# Fitting a nanobody to CutA

The nanobody covers a patch of CutA, a divalent-cation tolerance protein from Pseudomonadota, where helices and strands flank an exposed loop. This surface offers aromatic rings, charged side chains and accessible backbone.

Target sequence: MSGLVTLYVTCADHAEAESIARHLVAQHLAACANIWGGITSVYRWQGGIETGREVALLLKTRADLIDEASAAIRARHSYDVPCIVAWPIVGGDGDYCDWVAAETRKG

Starting nanobody: EVQLVESGGGLVQTGGSLRLSCTASGSILIFLRMGWYRQVPGTQYELVAGITRKGNIIYEDSVKGRFTISRDNAKNTLYLQMNSLKPEDTGMYYCAGLIKRGNNDSWGQGTQVTVSS

Backbone model:
Amino acid sequence: MSGLVTLYVTCADHAEAESIARHLVAQHLAACANIWGGITSVYRWQGGIETGREVALLLKTRADLIDEASAAIRARHSYDVPCIVAWPIVGGDGDYCDWVAAETRKG
Amino acid sequence: EVQLVESGGGLVQTGGSLRLSCTASGSILIFLRMGWYRQVPGTQYELVAGITRKGNIIYEDSVKGRFTISRDNAKNTLYLQMNSLKPEDTGMYYCAGLIKRGNNDSWGQGTQVTVSS
Repeated sequence: MSGLVTLYVTCADHAEAESIARHLVAQHLAACANIWGGITSVYRWQGGIETGREVALLLKTRADLIDEASAAIRARHSYDVPCIVAWPIVGGDGDYCDWVAAETRKG
Repeated sequence: EVQLVESGGGLVQTGGSLRLSCTASGSILIFLRMGWYRQVPGTQYELVAGITRKGNIIYEDSVKGRFTISRDNAKNTLYLQMNSLKPEDTGMYYCAGLIKRGNNDSWGQGTQVTVSS
């Protein structure tokens, strides 16, 4: 196991996703972020089923930072209960994974 | 259903200032985020400035340092202070609010801002 995760976050729009991404990268809580537009979300709301358009935000970071990164994301996120989940990175390109680990270390 | 009404638009010379107001028919605390949008002709609305219920603020890069978003929860009003206006700021400005995931749930009818040379 690489000791790395992708944090999957859904956001209201691109502006929110980019704001969160920039903050997490600046704080060394993520090495980088990918933002995908145009996702369709289906969810239950007030007794009905709703469809919304959202933006996906994928952040690469160390597994031991999941809690700290999630707290930082929640603090900036507009939703009361945002989607913030971790997917394990089981392996990858060695130089890339080393770079992610290096860019998320505190001094 | 909370209705939003914008005011404060008008004609102003380059370098001038305007203050937009957006008054809600009920509590603005129902919105997870409120924002000011301007419409690019023939295309989509663009977020100019947004403020979340938690107090986080987002600005479009082209207005950063010139525009200031704020709100008054007691008056159920959202504001946009627009300073150092440029002709490219000309457009229809809308107030909008997000109640649930995805797109904004409430929109105003817009107020015109025209910046002359």

Numbering runs sequentially along each chain and follows no antibody scheme. Every structure and change in binding described here is predicted, not measured. Each round mutates the working design, the best so far, which begins as the starting nanobody.

## Round 1

What do R33S in CDR1 and K100P in CDR3 do?

They are predicted to be very damaging. Binder R33 and K100 form salt bridges with target D13 and E50, respectively, which neither serine nor proline can replace. The variant has no reliable bound structure, and neither mutation can be blamed separately.

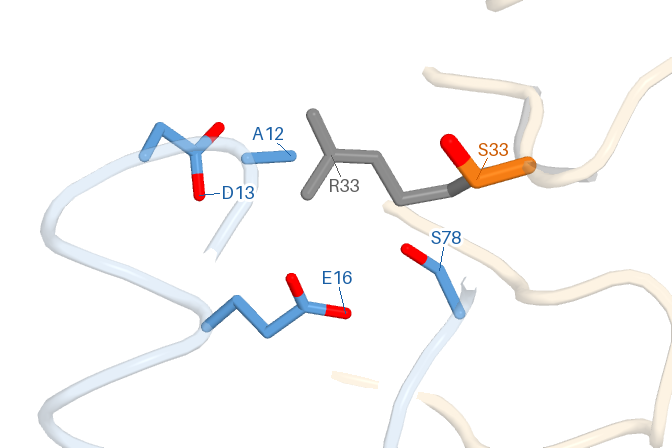
R33S overlaid on the earlier pose near target D13, with the old side chain gray, the new one orange and target residues blue. Dashes in these pictures mark polar contacts in a single prediction; the text counts only contacts that most of the models share.

## Round 2

How do L32I and K100Y fare?

The pair is predicted to be advantageous and enters the working design. Isoleucine keeps leucine's contact with target Y79 and adds S78. Tyrosine gives up the salt bridge to target E50 but lies against Y43 as well as W45. Broader packing plausibly outweighs the lost charge pair.

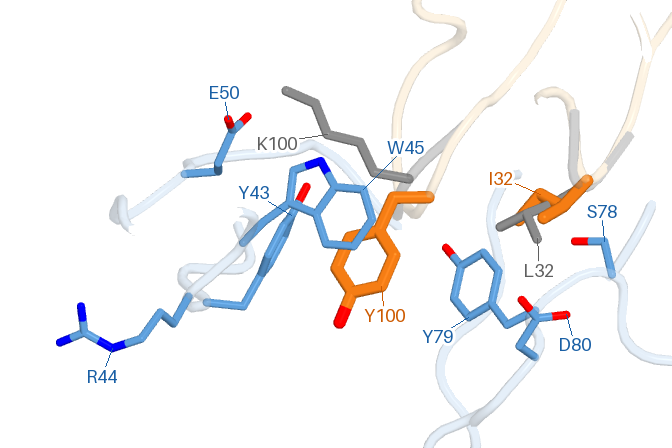
K100Y and L32I with target Y43, W45, E50, S78 and Y79.

## Round 3

What follows from I99W and Y100S in CDR3?

They are predicted to be very harmful. Serine still touches target W45 but loses Y43, while tryptophan, replacing an isoleucine that grazes W45, finds no lasting partner. A ring at binder position 99 apparently cannot substitute for one at 100.

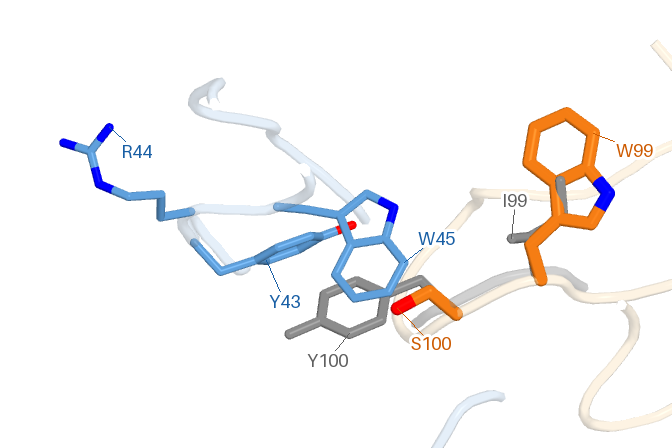
Y100S and I99W beside target Y43 and W45.

## Round 4

What about I32V with G102N?

This combination is predicted to be strongly damaging. Valine loses target Y79. Glycine's backbone hydrogen bond to that tyrosine gives way to an asparagine bond to the target A12 backbone. Binder R101 also trades its bond to target V81 for a salt bridge with E54, suggesting that CDR3 shifts.

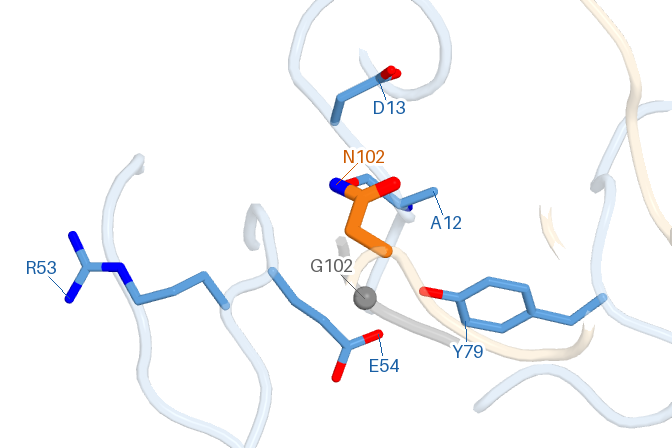
G102N with target A12, E54 and Y79.

## Round 5

How does the design respond to K54L, N56V and G102V?

The set is predicted to be very harmful, leaving no convincing pose. Binder K54 hydrogen-bonds to the backbone of target R74, H77 and Y79, and binder N56 to that of target A75. Hydrocarbon side chains cannot do this, and valine may also crowd the space glycine occupies.

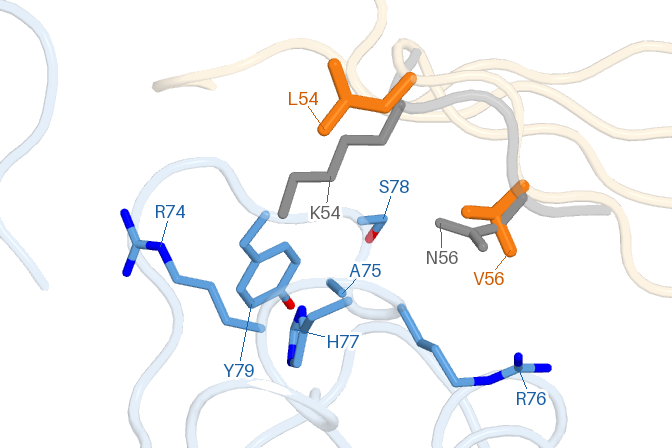
K54L and N56V overlaid on the earlier pose, beside target R74 through Y79.

## Round 6

What is the effect of T52S and N103E?

They are predicted to be helpful, and both carry forward. Serine rests on target S78, as threonine does. Glutamate packs against target R53 in place of asparagine's bond to its backbone, and binder L47 leaves target A15. Charge attraction may contribute, though no salt bridge appears.

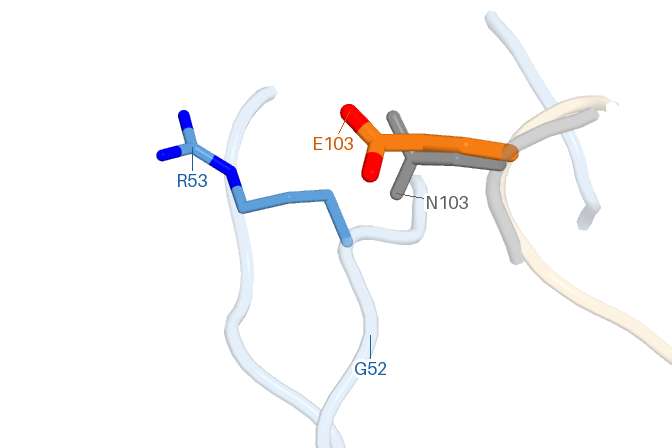
N103E beside target G52 and R53.

## Round 7

What happens with N56V, I99L and N104P?

The trio is predicted to be advantageous and joins the working design. Valine stays against target R76 but drops the hydrogen bond to A75. Neither binder L99 nor P104 holds a steady contact, so the contacts do not explain the gain. Proline might stiffen CDR3.

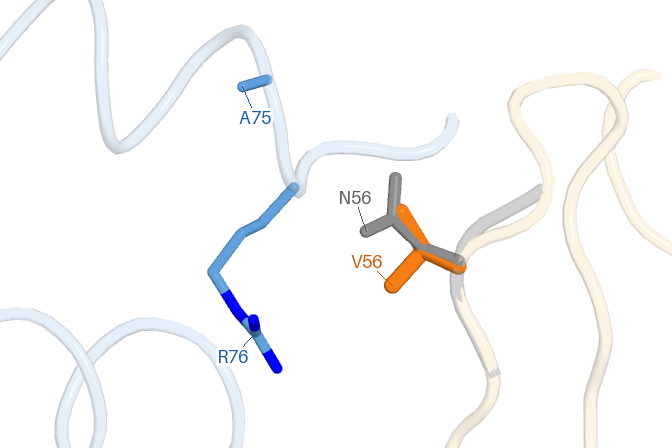
N56V beside target A75 and R76.

## Round 8

Where do K54R and R101H lead?

They are predicted to be severely damaging. Arginine at 54 retains lysine's backbone bonds but puts its positive charge near target R74. Histidine keeps contact with target Y43 and Y79 but loses the bond to the V81 backbone. Repulsion, shorter reach or both could be responsible.

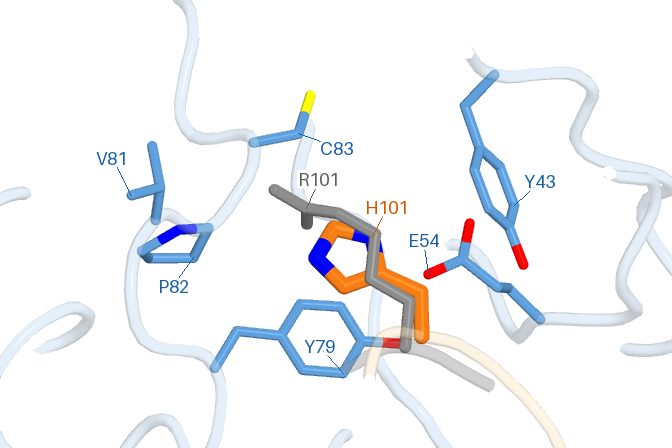
R101H with target Y43, Y79 and V81.

## Round 9

What if K54L accompanies Y100R?

The pairing is predicted to be very harmful, and the binder's placement becomes uncertain. Leucine cannot donate lysine's hydrogen bonds, and arginine removes the ring lying against target Y43 and W45. Either loss could matter.

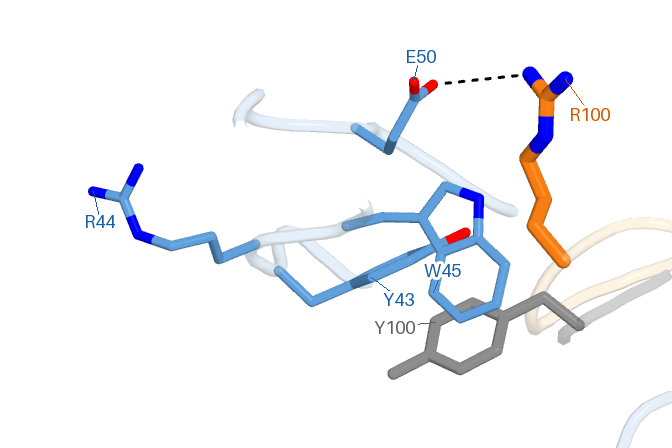
Y100R near target Y43, W45 and E50.

## Round 10

How do V56I and I58V in CDR2 compare?

They are predicted to be tolerated, with essentially no change, so the working design stays. Binder position 56 still touches target R76. Valine at 58 keeps target A15 but loses E16 and S19, suggesting some latitude along this helix.

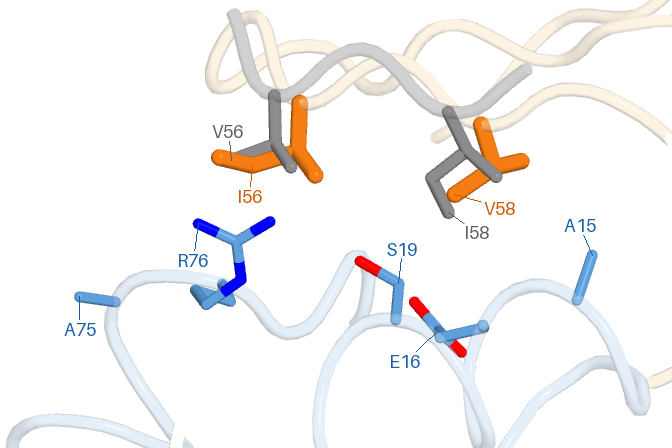
I58V and V56I with target A15, E16, S19 and R76.

## Round 11

What comes of I32K and L98V?

These mutations are predicted to be highly damaging. Lysine gains a salt bridge to target D80 but abandons S78 and Y79, while valine loses leucine's faint contact with target A12 and Y79. Burying a charge costs hydration, so the bridge may be poor compensation for lost packing.

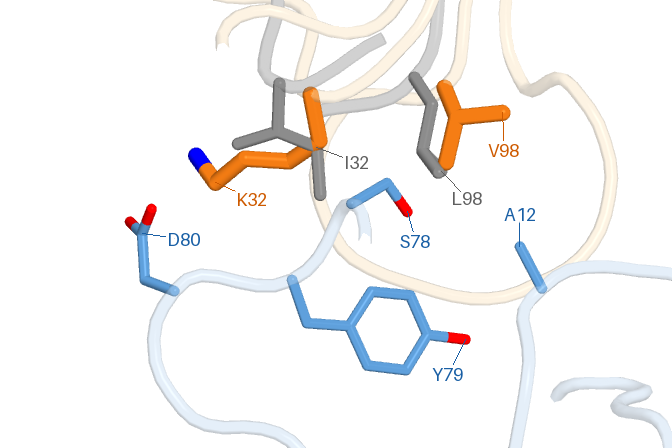
I32K and L98V with target A12, S78, Y79 and D80.

## Round 12

What do I58R, Y100F and R101I do together?

They are predicted to be very harmful. Arginine at 58 gains salt bridges to target D13 and E16 while losing S19, and phenylalanine preserves tyrosine's packing. Isoleucine at 101 cannot hydrogen-bond to the target V81 backbone, a plausible cost that this round does not isolate.

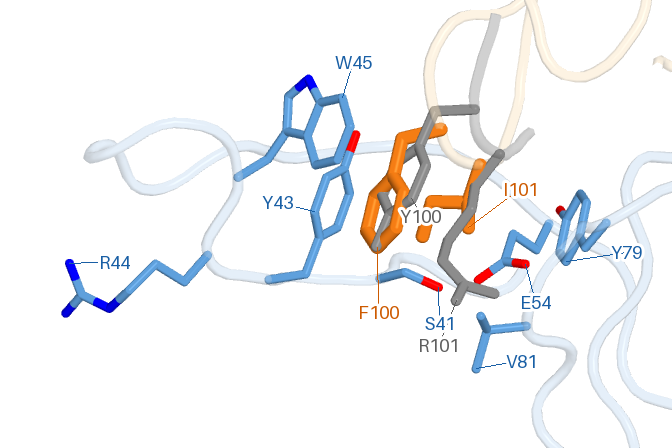
R101I and Y100F with target Y43, W45, Y79 and V81.

## Round 13

How do S52R and E103D turn out?

The pair is predicted to be strongly damaging. Arginine reaches beyond target S78 to H77 and bonds to the R76 backbone, but binder K54 loses its backbone bonds, probably through crowding. A new salt bridge between binder D61 and target R22 does not compensate. Aspartate, like glutamate, only grazes target R53.

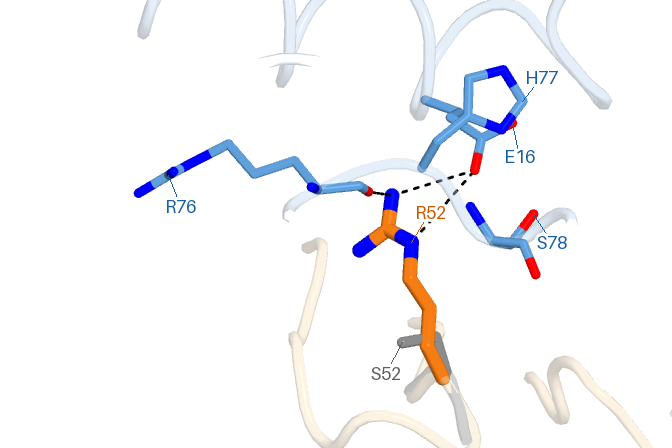
S52R beside target R76, H77 and S78.

## Round 14

What results from R101Q and G102Y?

They are predicted to be very harmful. Glutamine keeps the bond to target V81 but loses Y43. Tyrosine preserves the backbone bond to target Y79 and adds packing against S41, Y43, G52 and E54. These contacts do not readily explain so large a decline.

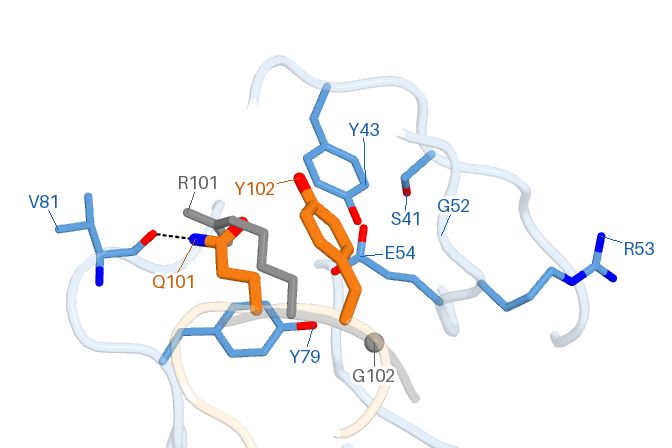
G102Y and R101Q with target S41, Y43, E54, Y79 and V81.

## Round 15

What about I32Y, Y100V and G102I?

The combination is predicted to be severely damaging, with no dependable bound structure. Valine removes the ring facing target Y43 and W45, while the other mutations add bulk where the binder already meets target Y79. Crowding is a possible cause.

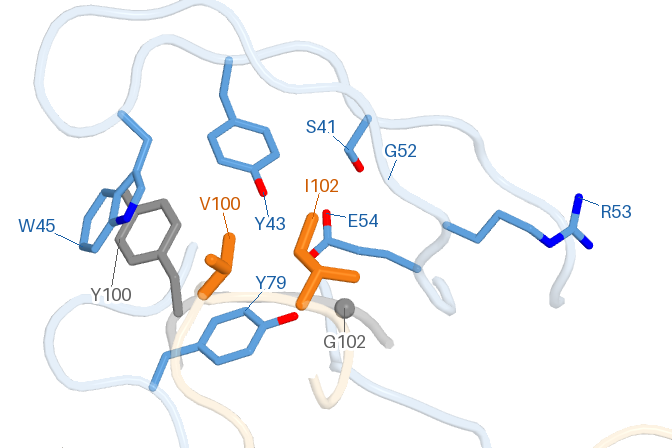
G102I and Y100V near target Y43, W45 and Y79.

## Round 16

How do S52H, R53K and E103Q affect the design?

They are predicted to be harmful. Histidine keeps target S78 and adds a bond to the R76 backbone, and glutamine makes only glancing contacts. Lysine loses the salt bridge from binder R53 to target D80, perhaps the main cost.

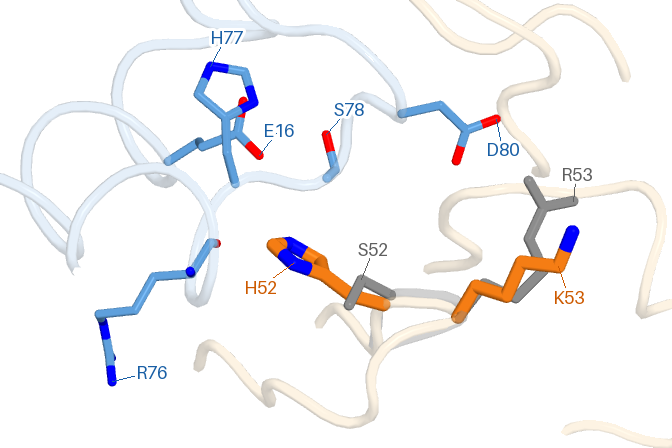
S52H and R53K with target R76, S78 and D80.

## Round 17

What happens when I58L joins R101I?

The result is predicted to be damaging. Leucine keeps target A15 and E16 but loses S19. Isoleucine packs against target Y43, E54 and Y79 without bonding to V81, suggesting that packing alone does not replace arginine.

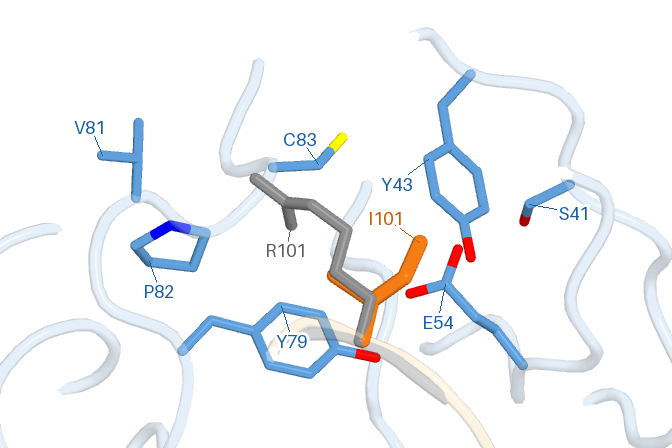
R101I with target Y43, E54, Y79 and V81.

## Round 18

How do L98F and G102K fare?

They are predicted to be very harmful, and no trustworthy pose emerges. Binder L98 only brushes target A12 and Y79, while binder G102 bonds to Y79 through its backbone. Larger side chains may obstruct that close approach.

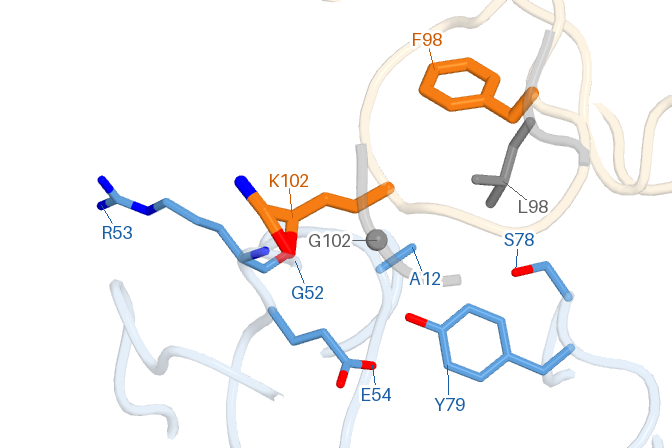
G102K and L98F near target A12, E54 and Y79.

## What this surface asks of a binder

The best design comes from round 7 and carries L32I, T52S, N56V, I99L, K100Y, N103E and N104P. Together they are predicted to be highly advantageous over the start, and the interface is modelled with confidence.

Final nanobody: EVQLVESGGGLVQTGGSLRLSCTASGSILIFIRMGWYRQVPGTQYELVAGISRKGVIIYEDSVKGRFTISRDNAKNTLYLQMNSLKPEDTGMYYCAGLLYRGEPDSWGQGTQVTVSS

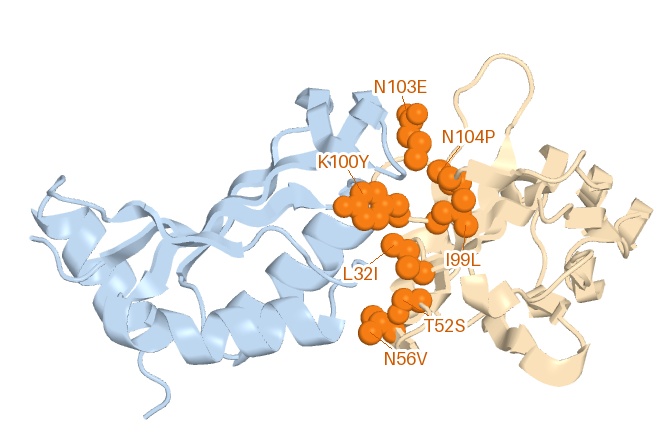
The final complex, with the target pale blue, the binder pale orange and side chains that differ from the start as orange spheres.

The predictions favor a binder that grips the backbone around target Y79 and covers the neighboring aromatic rings. Because mutations come in groups, each position's preference remains an inference.

The favored hydrogen bonds run from binder K54 to the backbone of target R74, H77 and Y79, from binder R101 to that of target V81, and from the backbone of binder G102 to target Y79. Packing favors isoleucine at 32 against target S78 and Y79, tyrosine at 100 against target Y43 and W45, a small residue at 52, and branched aliphatic residues at 56 and 58. Binder arginines 33 and 53 pair with target D13 and D80, respectively.

The predictions disfavor bulk at binder positions 52 and 102, replacing K54 or R101, and removing the ring at 100. They also warn against gaining salt bridges at the expense of the packing and backbone bonds around target Y79.